Interviewer: The target is the arsenite efflux transporter metallochaperone ArsD from an unclassified Fusobacterium: MKKISIFEPPLSNATGGCGVIVNPELLRITGIISALRNKGIEAERYNYVIDFKKFEENSIVKDFIEKNGVEKLPLVLVEDKIVKAGGYPTKEEILEWLGVSEEF

The starting binder is an antibody Fv: VH: EVQLVQSGGGLVKPGGSLRLSCAASGITFRGRAVSWVRQAPGKGLEWVSVIYFTGYTLYADSVKGRFTISRDNSKNTLYLQMNSLRAEDTAVYYCARQGNGKYSDESKDYWGQGTLVTVSS VL: DIQMTQSPSSLSASVGDRVTITCRASQSIGDDLNWYQQKPGKAPKLLIYAADNLQSGVPSRFSGSGSETEFTLTISSLHPDDFATYYCQQDRNPPPYTFGQGTKVEIK

Here is the predicted structure of the unmutated complex.
Amino acid sequence: MKKISIFEPPLSNATGGCGVIVNPELLRITGIISALRNKGIEAERYNYVIDFKKFEENSIVKDFIEKNGVEKLPLVLVEDKIVKAGGYPTKEEILEWLGVSEEF
Amino acid sequence: EVQLVQSGGGLVKPGGSLRLSCAASGITFRGRAVSWVRQAPGKGLEWVSVIYFTGYTLYADSVKGRFTISRDNSKNTLYLQMNSLRAEDTAVYYCARQGNGKYSDESKDYWGQGTLVTVSS
Amino acid sequence: DIQMTQSPSSLSASVGDRVTITCRASQSIGDDLNWYQQKPGKAPKLLIYAADNLQSGVPSRFSGSGSETEFTLTISSLHPDDFATYYCQQDRNPPPYTFGQGTKVEIK
């Protein structure tokens, strides 16, 4: 029943196509988020530029960025608590934070 | 009573520079995206630039490389440094802190009264 | 860039008339559409945000409708204070945010 949110830096978009390097970390987290959603878990990703209003309206995220800088993104929240900064979560971390026993 | 007080405009020759200022009272720029929008005489509105609360900036192609947006949160002030000015930059420049629409209780737009920049020989 | 085509470019109307202004986007923008009113020498004033949400303090005679590529601003009964120029603006991220060319509403 827990919600997970990932607040991401203003990175170049990941693309699949001719001559473009795809960021494997972004592909990995996309798959994880999709799997969480398929299990009915509320999981969201927010891009800083696309979703800047979400950043502005979250005082926890805003205060963190003002104190620590954007280079500490991505920022991972579970139920409005910061659980990780500076990197995307692993599958194992997410399972622990959400209290989910089955792997996906 | 919210005010965005603009200053720094005027007449300048092509190739010259100007710095625009926009000082806010009654609202804060800290933690919010703030923007410049311009309007050439007798013409419509054109977005110029935005600075996000993190300091990240984006520019319209027409001004990229010549204009620099910046902010000083301690003075609650937004700036636009305009270099290599051209005749087509002649406009009234507005600063704005636009509302977040349906994402926030703070949905109001706040605009300065505009500053005229004239680029002419 | 997303181009916004606004029509008509101008219109003449009398107090009490119903006025309709249309704005078309060159690609889908969802509901990321704002309507502004501007009087000579003044900054734009937000009337409608997110296509159909009336801004606080704006009279209920103003309304917005539409989604994706076609949007309408309606003034149900024109007042003397409503003679102004009206702009639509798309604010779909990422920028640039683009405006329509404007519709001047003049007294007949």

Where do they meet?

Designer: On a largely helical surface spanning the target's Phe52 to Glu66, plus loop residues Tyr48, Val49, Ile50 and Val70. It mixes hydrophobic side chains with lysines and glutamates. All structures and binding outcomes here are computer predictions, not measurements. Antibody residues carry H: or L: for the heavy or light chain and are numbered sequentially along each; target residues have no prefix. Each mutant is compared with the template, the best design so far.

Interviewer: What does H:Gly99Asp do?

Designer: This CDR-H3 glycine only grazes Lys53. The replacement is predicted to destabilize the complex greatly, leaving no reliable binding pose. Despite the nearby positive charge, there may be no room for a side chain.

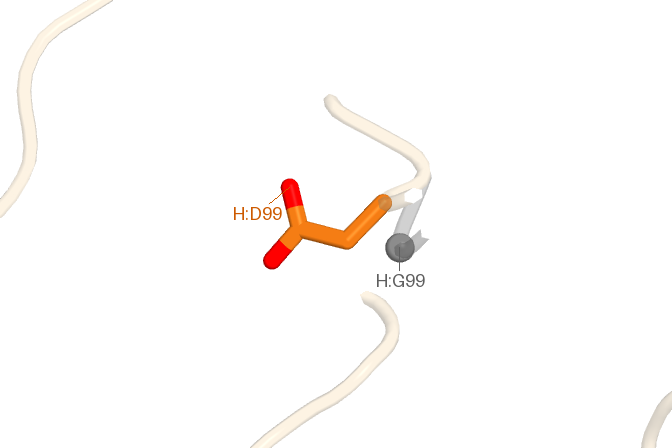
H:Gly99Asp, with no target residue near enough to draw; close-ups show old side chains in gray, new ones in orange and target residues in blue. In every panel, a dashed line is a polar contact in that particular model; the text follows the consensus of the predictions, so the two can differ.

Interviewer: And L:Pro94Ala?

Designer: The proline, in CDR-L3, rests against Ile50. This mutant is expected to be a far weaker binder and cannot be placed with confidence. The ring probably both covers Ile50 and stiffens the loop.

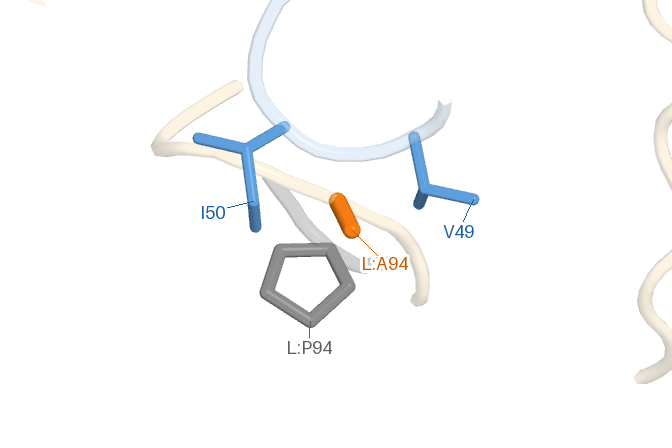
L:Pro94Ala beside the target's Val49 and Ile50.

Interviewer: What about H:Asn100Met?

Designer: This CDR-H3 asparagine lies against Lys53 and Glu57 and hydrogen-bonds to Glu56 and Glu57. Methionine is predicted to stabilize the complex, so this mutant becomes the template. It gives up those hydrogen bonds but packs against all three residues, plausibly along the carbon stretches beneath their charged tips. Elsewhere, H:Tyr52 gains contact with Val49 and H:Thr54 a backbone hydrogen bond to Tyr48, while H:Ser104 leaves Glu57.

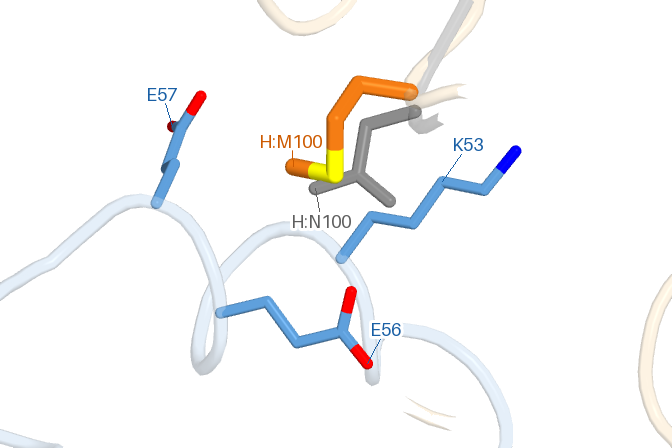
H:Asn100Met with the target's Lys53, Glu56 and Glu57.

Interviewer: How does H:Met100Leu compare?

Designer: It replaces the methionine now spanning Lys53, Glu56 and Glu57. A much weaker binder is expected, with no dependable pose. Hydrophobicity alone seems insufficient: leucine is shorter and branched, and may not follow the same surface.

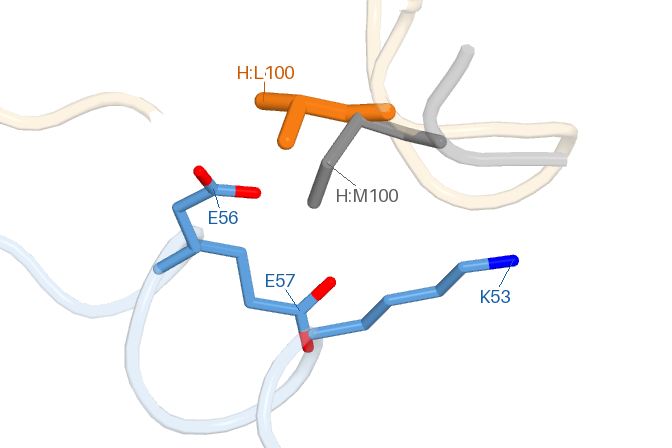
H:Met100Leu with the target's Lys53, Glu56 and Glu57.

Interviewer: And H:Met100Gln?

Designer: The same methionine contacts are at stake. Glutamine is predicted to destabilize the complex severely, and no clear pose emerges. It has similar reach, but its polar tip may pack poorly while overshooting the hydrogen bonds that the shorter asparagine makes.

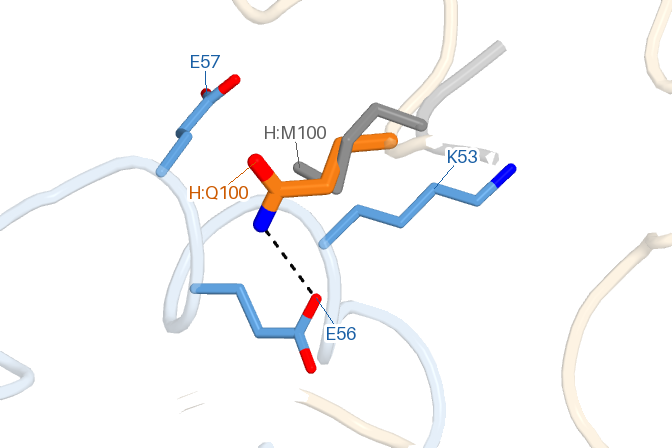
H:Met100Gln with the target's Lys53, Glu56 and Glu57.

Interviewer: What happens with H:Arg32Lys?

Designer: This CDR-H1 arginine forms a salt bridge with Glu56. The mutant is expected to bind far more weakly, and its placement is uncertain. Since the charge is kept, arginine's reach or its broad hydrogen-bonding head probably matters.

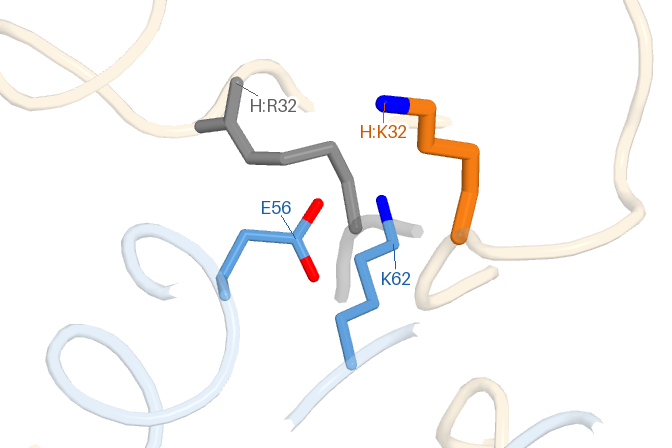
H:Arg32Lys near the target's Glu56 and Lys62.

Interviewer: And H:Arg30Pro, in the same loop?

Designer: That arginine pairs with Glu66 in the starting design but only brushes it in the template. Proline is predicted to destabilize the complex sharply, with no trustworthy pose. So faint a contact hardly explains this; proline may distort the backbone.

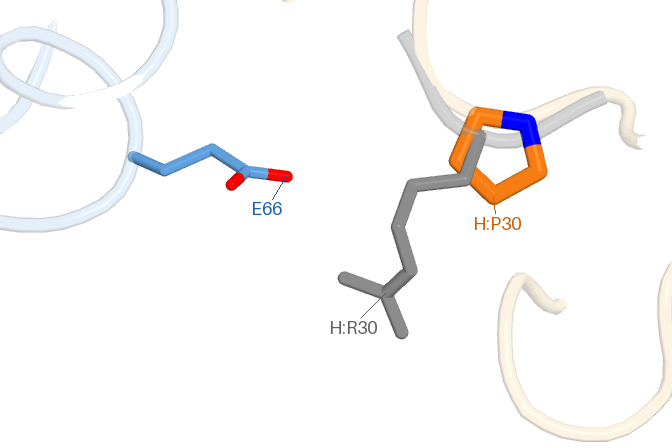
H:Arg30Pro near the target's Glu66.

Interviewer: How does H:Gly101Asn fare?

Designer: This CDR-H3 glycine sits just within reach of Lys53. The prediction is a far weaker binder without a settled pose. Perhaps the loop needs a backbone shape that glycine adopts most easily.

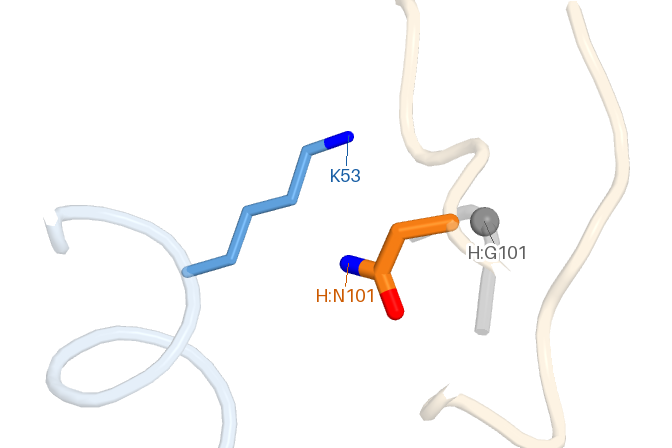
H:Gly101Asn near the target's Lys53.

Interviewer: What about H:Tyr103Pro?

Designer: The tyrosine, also in CDR-H3, lies against Lys53 and Lys54. Proline is predicted to destabilize the complex. It makes no lasting contact, suggesting that the aromatic face along the lysines is useful. H:Gln98 picks up Lys53 and H:Lys102 forms a salt bridge with Glu57, but CDR-H2 loses some contacts with Tyr48 and Ile65.

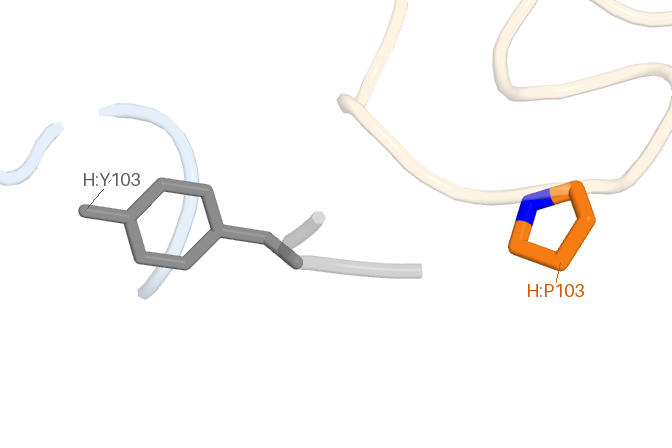
H:Tyr103Pro, with no target residue near enough to draw.

Interviewer: And H:Thr54Ala?

Designer: This CDR-H2 threonine touches Tyr48, Ile65 and Val70, and hydrogen-bonds to Tyr48 through both side chain and backbone. The mutant is expected to be a stronger binder and becomes the template, keeping H:Met100. Alanine retains only the backbone bond, so the contacts do not explain the gain. A smaller side chain might let the loop settle more comfortably.

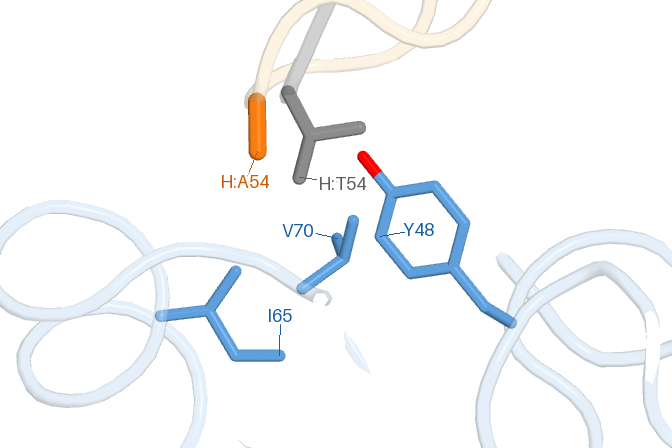
H:Thr54Ala with the target's Tyr48, Ile65 and Val70.

Interviewer: What does H:Tyr52Phe do?

Designer: This CDR-H2 tyrosine nestles against the target's Tyr48, Val49 and Phe52. Predicted stability is essentially unchanged, and the template keeps tyrosine. Phenylalanine makes the same contacts, so the ring appears to matter more than the hydroxyl.

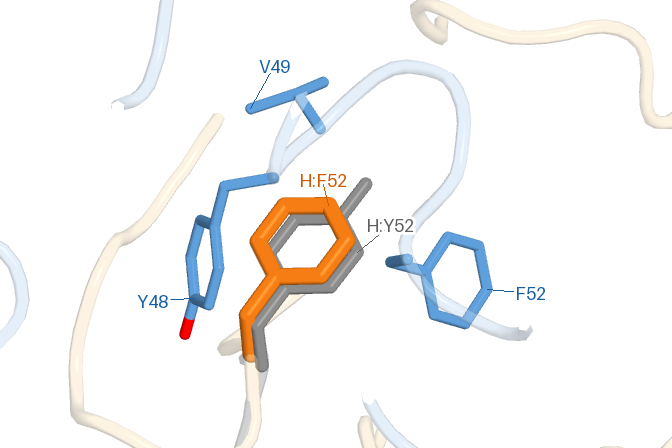
H:Tyr52Phe with the target's Tyr48, Val49 and Phe52.

Interviewer: And next door, H:Phe53Trp?

Designer: The phenylalanine is surrounded by Tyr48, Phe55, Glu56, Lys62, Ile65 and Glu66. Tryptophan is predicted to destabilize the complex greatly, and no convincing pose remains. Its double ring is probably too large for this pocket.

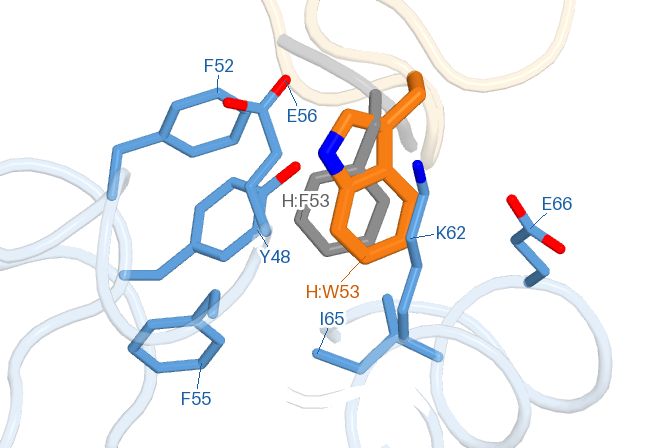
H:Phe53Trp among the target's Tyr48, Phe52, Phe55, Glu56, Lys62, Ile65 and Glu66.

Interviewer: How about L:Asn93Tyr?

Designer: This CDR-L3 asparagine hydrogen-bonds to the backbone of Ile50 and leans on Ile50 and Phe52. A much weaker binder is expected. Tyrosine finds no steady contact, although L:Asp91 gains a salt bridge with Lys53 and L:Pro94 reaches Val49. The compact amide likely fits against the target's backbone where a bulky ring cannot.

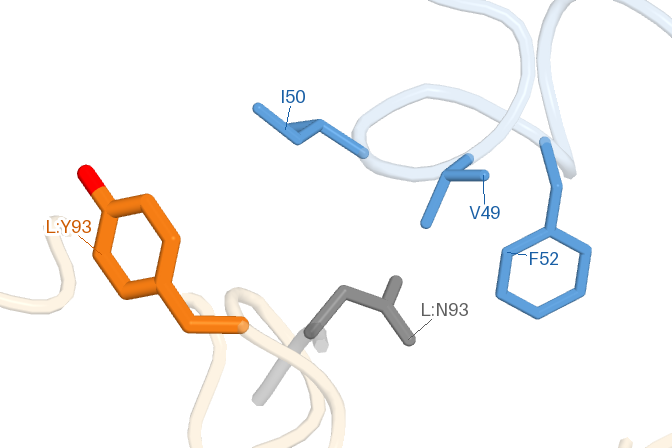
L:Asn93Tyr with the target's Val49, Ile50 and Phe52.

Interviewer: What happens with H:Gly101Ser?

Designer: The glycine still only skims Lys53. Serine is predicted to destabilize the complex severely. It grazes Glu57 instead, and the interface shifts: H:Phe53 gains Phe52 and L:Asn93 gains Val49, but the backbone hydrogen bonds from H:Ala54 to Tyr48 and H:Gly99 to Lys53 disappear, as does the contact of H:Tyr103 with Lys53. Together with the asparagine mutant, this suggests that even a small side chain disturbs the loop.

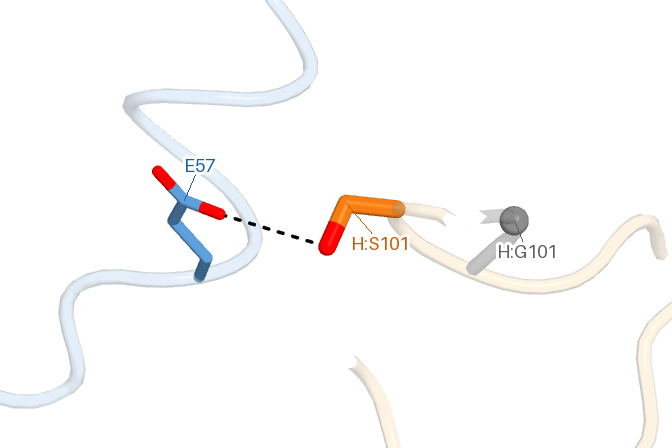
H:Gly101Ser near the target's Glu57.

Interviewer: And H:Gln98His?

Designer: This CDR-H3 glutamine has only marginal contact with Phe52 and Lys53. The mutant is expected to be a far weaker binder. Histidine holds no persistent contact; H:Met100 and H:Tyr103 both lose Lys53, and H:Tyr52 loses Val49, while H:Phe53 gains Phe52. The glutamine may help position its neighbors in a way that a rigid ring cannot.

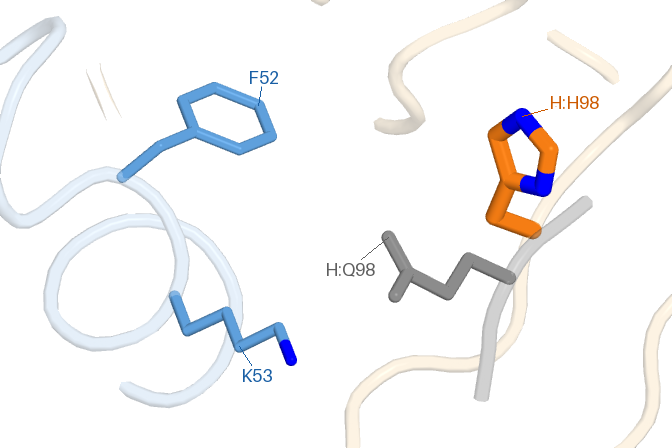
H:Gln98His near the target's Phe52 and Lys53.

Interviewer: What about H:Asp105Glu?

Designer: This CDR-H3 aspartate has no sustained contact with the target. Predicted binding stays about level, and the template is unchanged. Glutamate makes none either, so its extra length, with the same charge, presumably matters little.

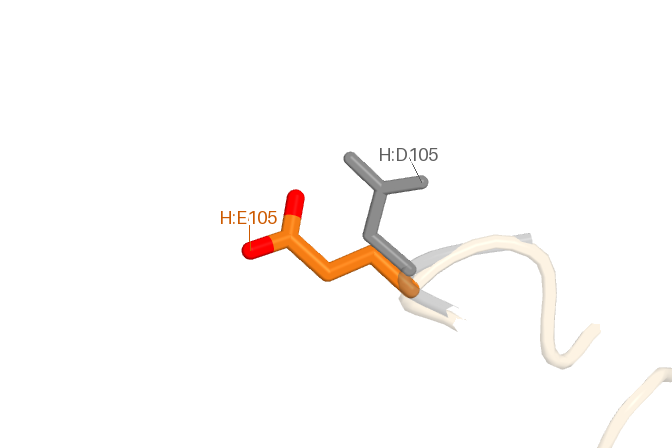
H:Asp105Glu, with no target residue near enough to draw.

Interviewer: Which design comes out best overall?

Designer: The one carrying H:Thr54Ala + H:Asn100Met. It is expected to be a far stronger binder than the starting design, though confidence in its modelled interface is moderate. Its sequence is: VH: EVQLVQSGGGLVKPGGSLRLSCAASGITFRGRAVSWVRQAPGKGLEWVSVIYFAGYTLYADSVKGRFTISRDNSKNTLYLQMNSLRAEDTAVYYCARQGMGKYSDESKDYWGQGTLVTVSS VL: DIQMTQSPSSLSASVGDRVTITCRASQSIGDDLNWYQQKPGKAPKLLIYAADNLQSGVPSRFSGSGSETEFTLTISSLHPDDFATYYCQQDRNPPPYTFGQGTKVEIK

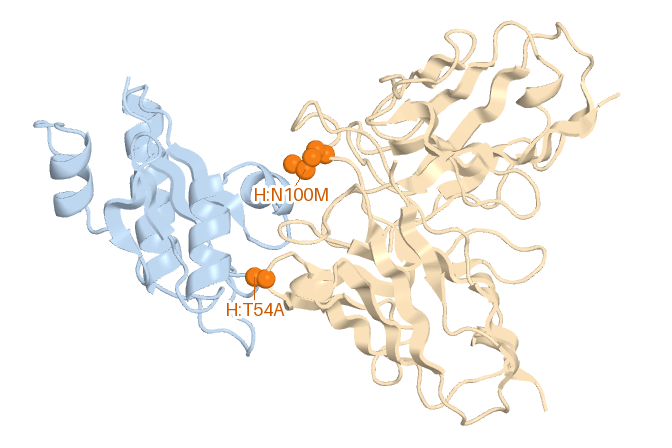
The whole final complex, with the target in pale blue, the binder in pale orange and the side chains of H:Ala54 and H:Met100 as orange spheres.

Interviewer: So what does this target want from a binder?

Designer: The predictions favor aromatic rings over the patch around Tyr48, Val49 and Phe52: tyrosine or phenylalanine at H:52, alongside H:Tyr56, which also reaches Pro10 but is never varied. The adjoining pocket suits phenylalanine at H:53, and alanine does better than threonine at H:54. Along the charged helix, they favor arginine at H:32 for Glu56, flexible, unbranched methionine at H:100, and tyrosine at H:103 against the lysines. Asparagine at L:93 and proline at L:94 hold Ile50.

They argue against extra bulk at H:53 or L:93, side chains on H:Gly99 or H:Gly101, histidine at H:98, and proline at H:30 or H:103. Chemical resemblance is no guarantee: lysine at H:32 and leucine or glutamine at H:100 are all predicted to weaken binding greatly. Nor is a residue free to change just because it hardly meets the target, since it may shape the loop that does.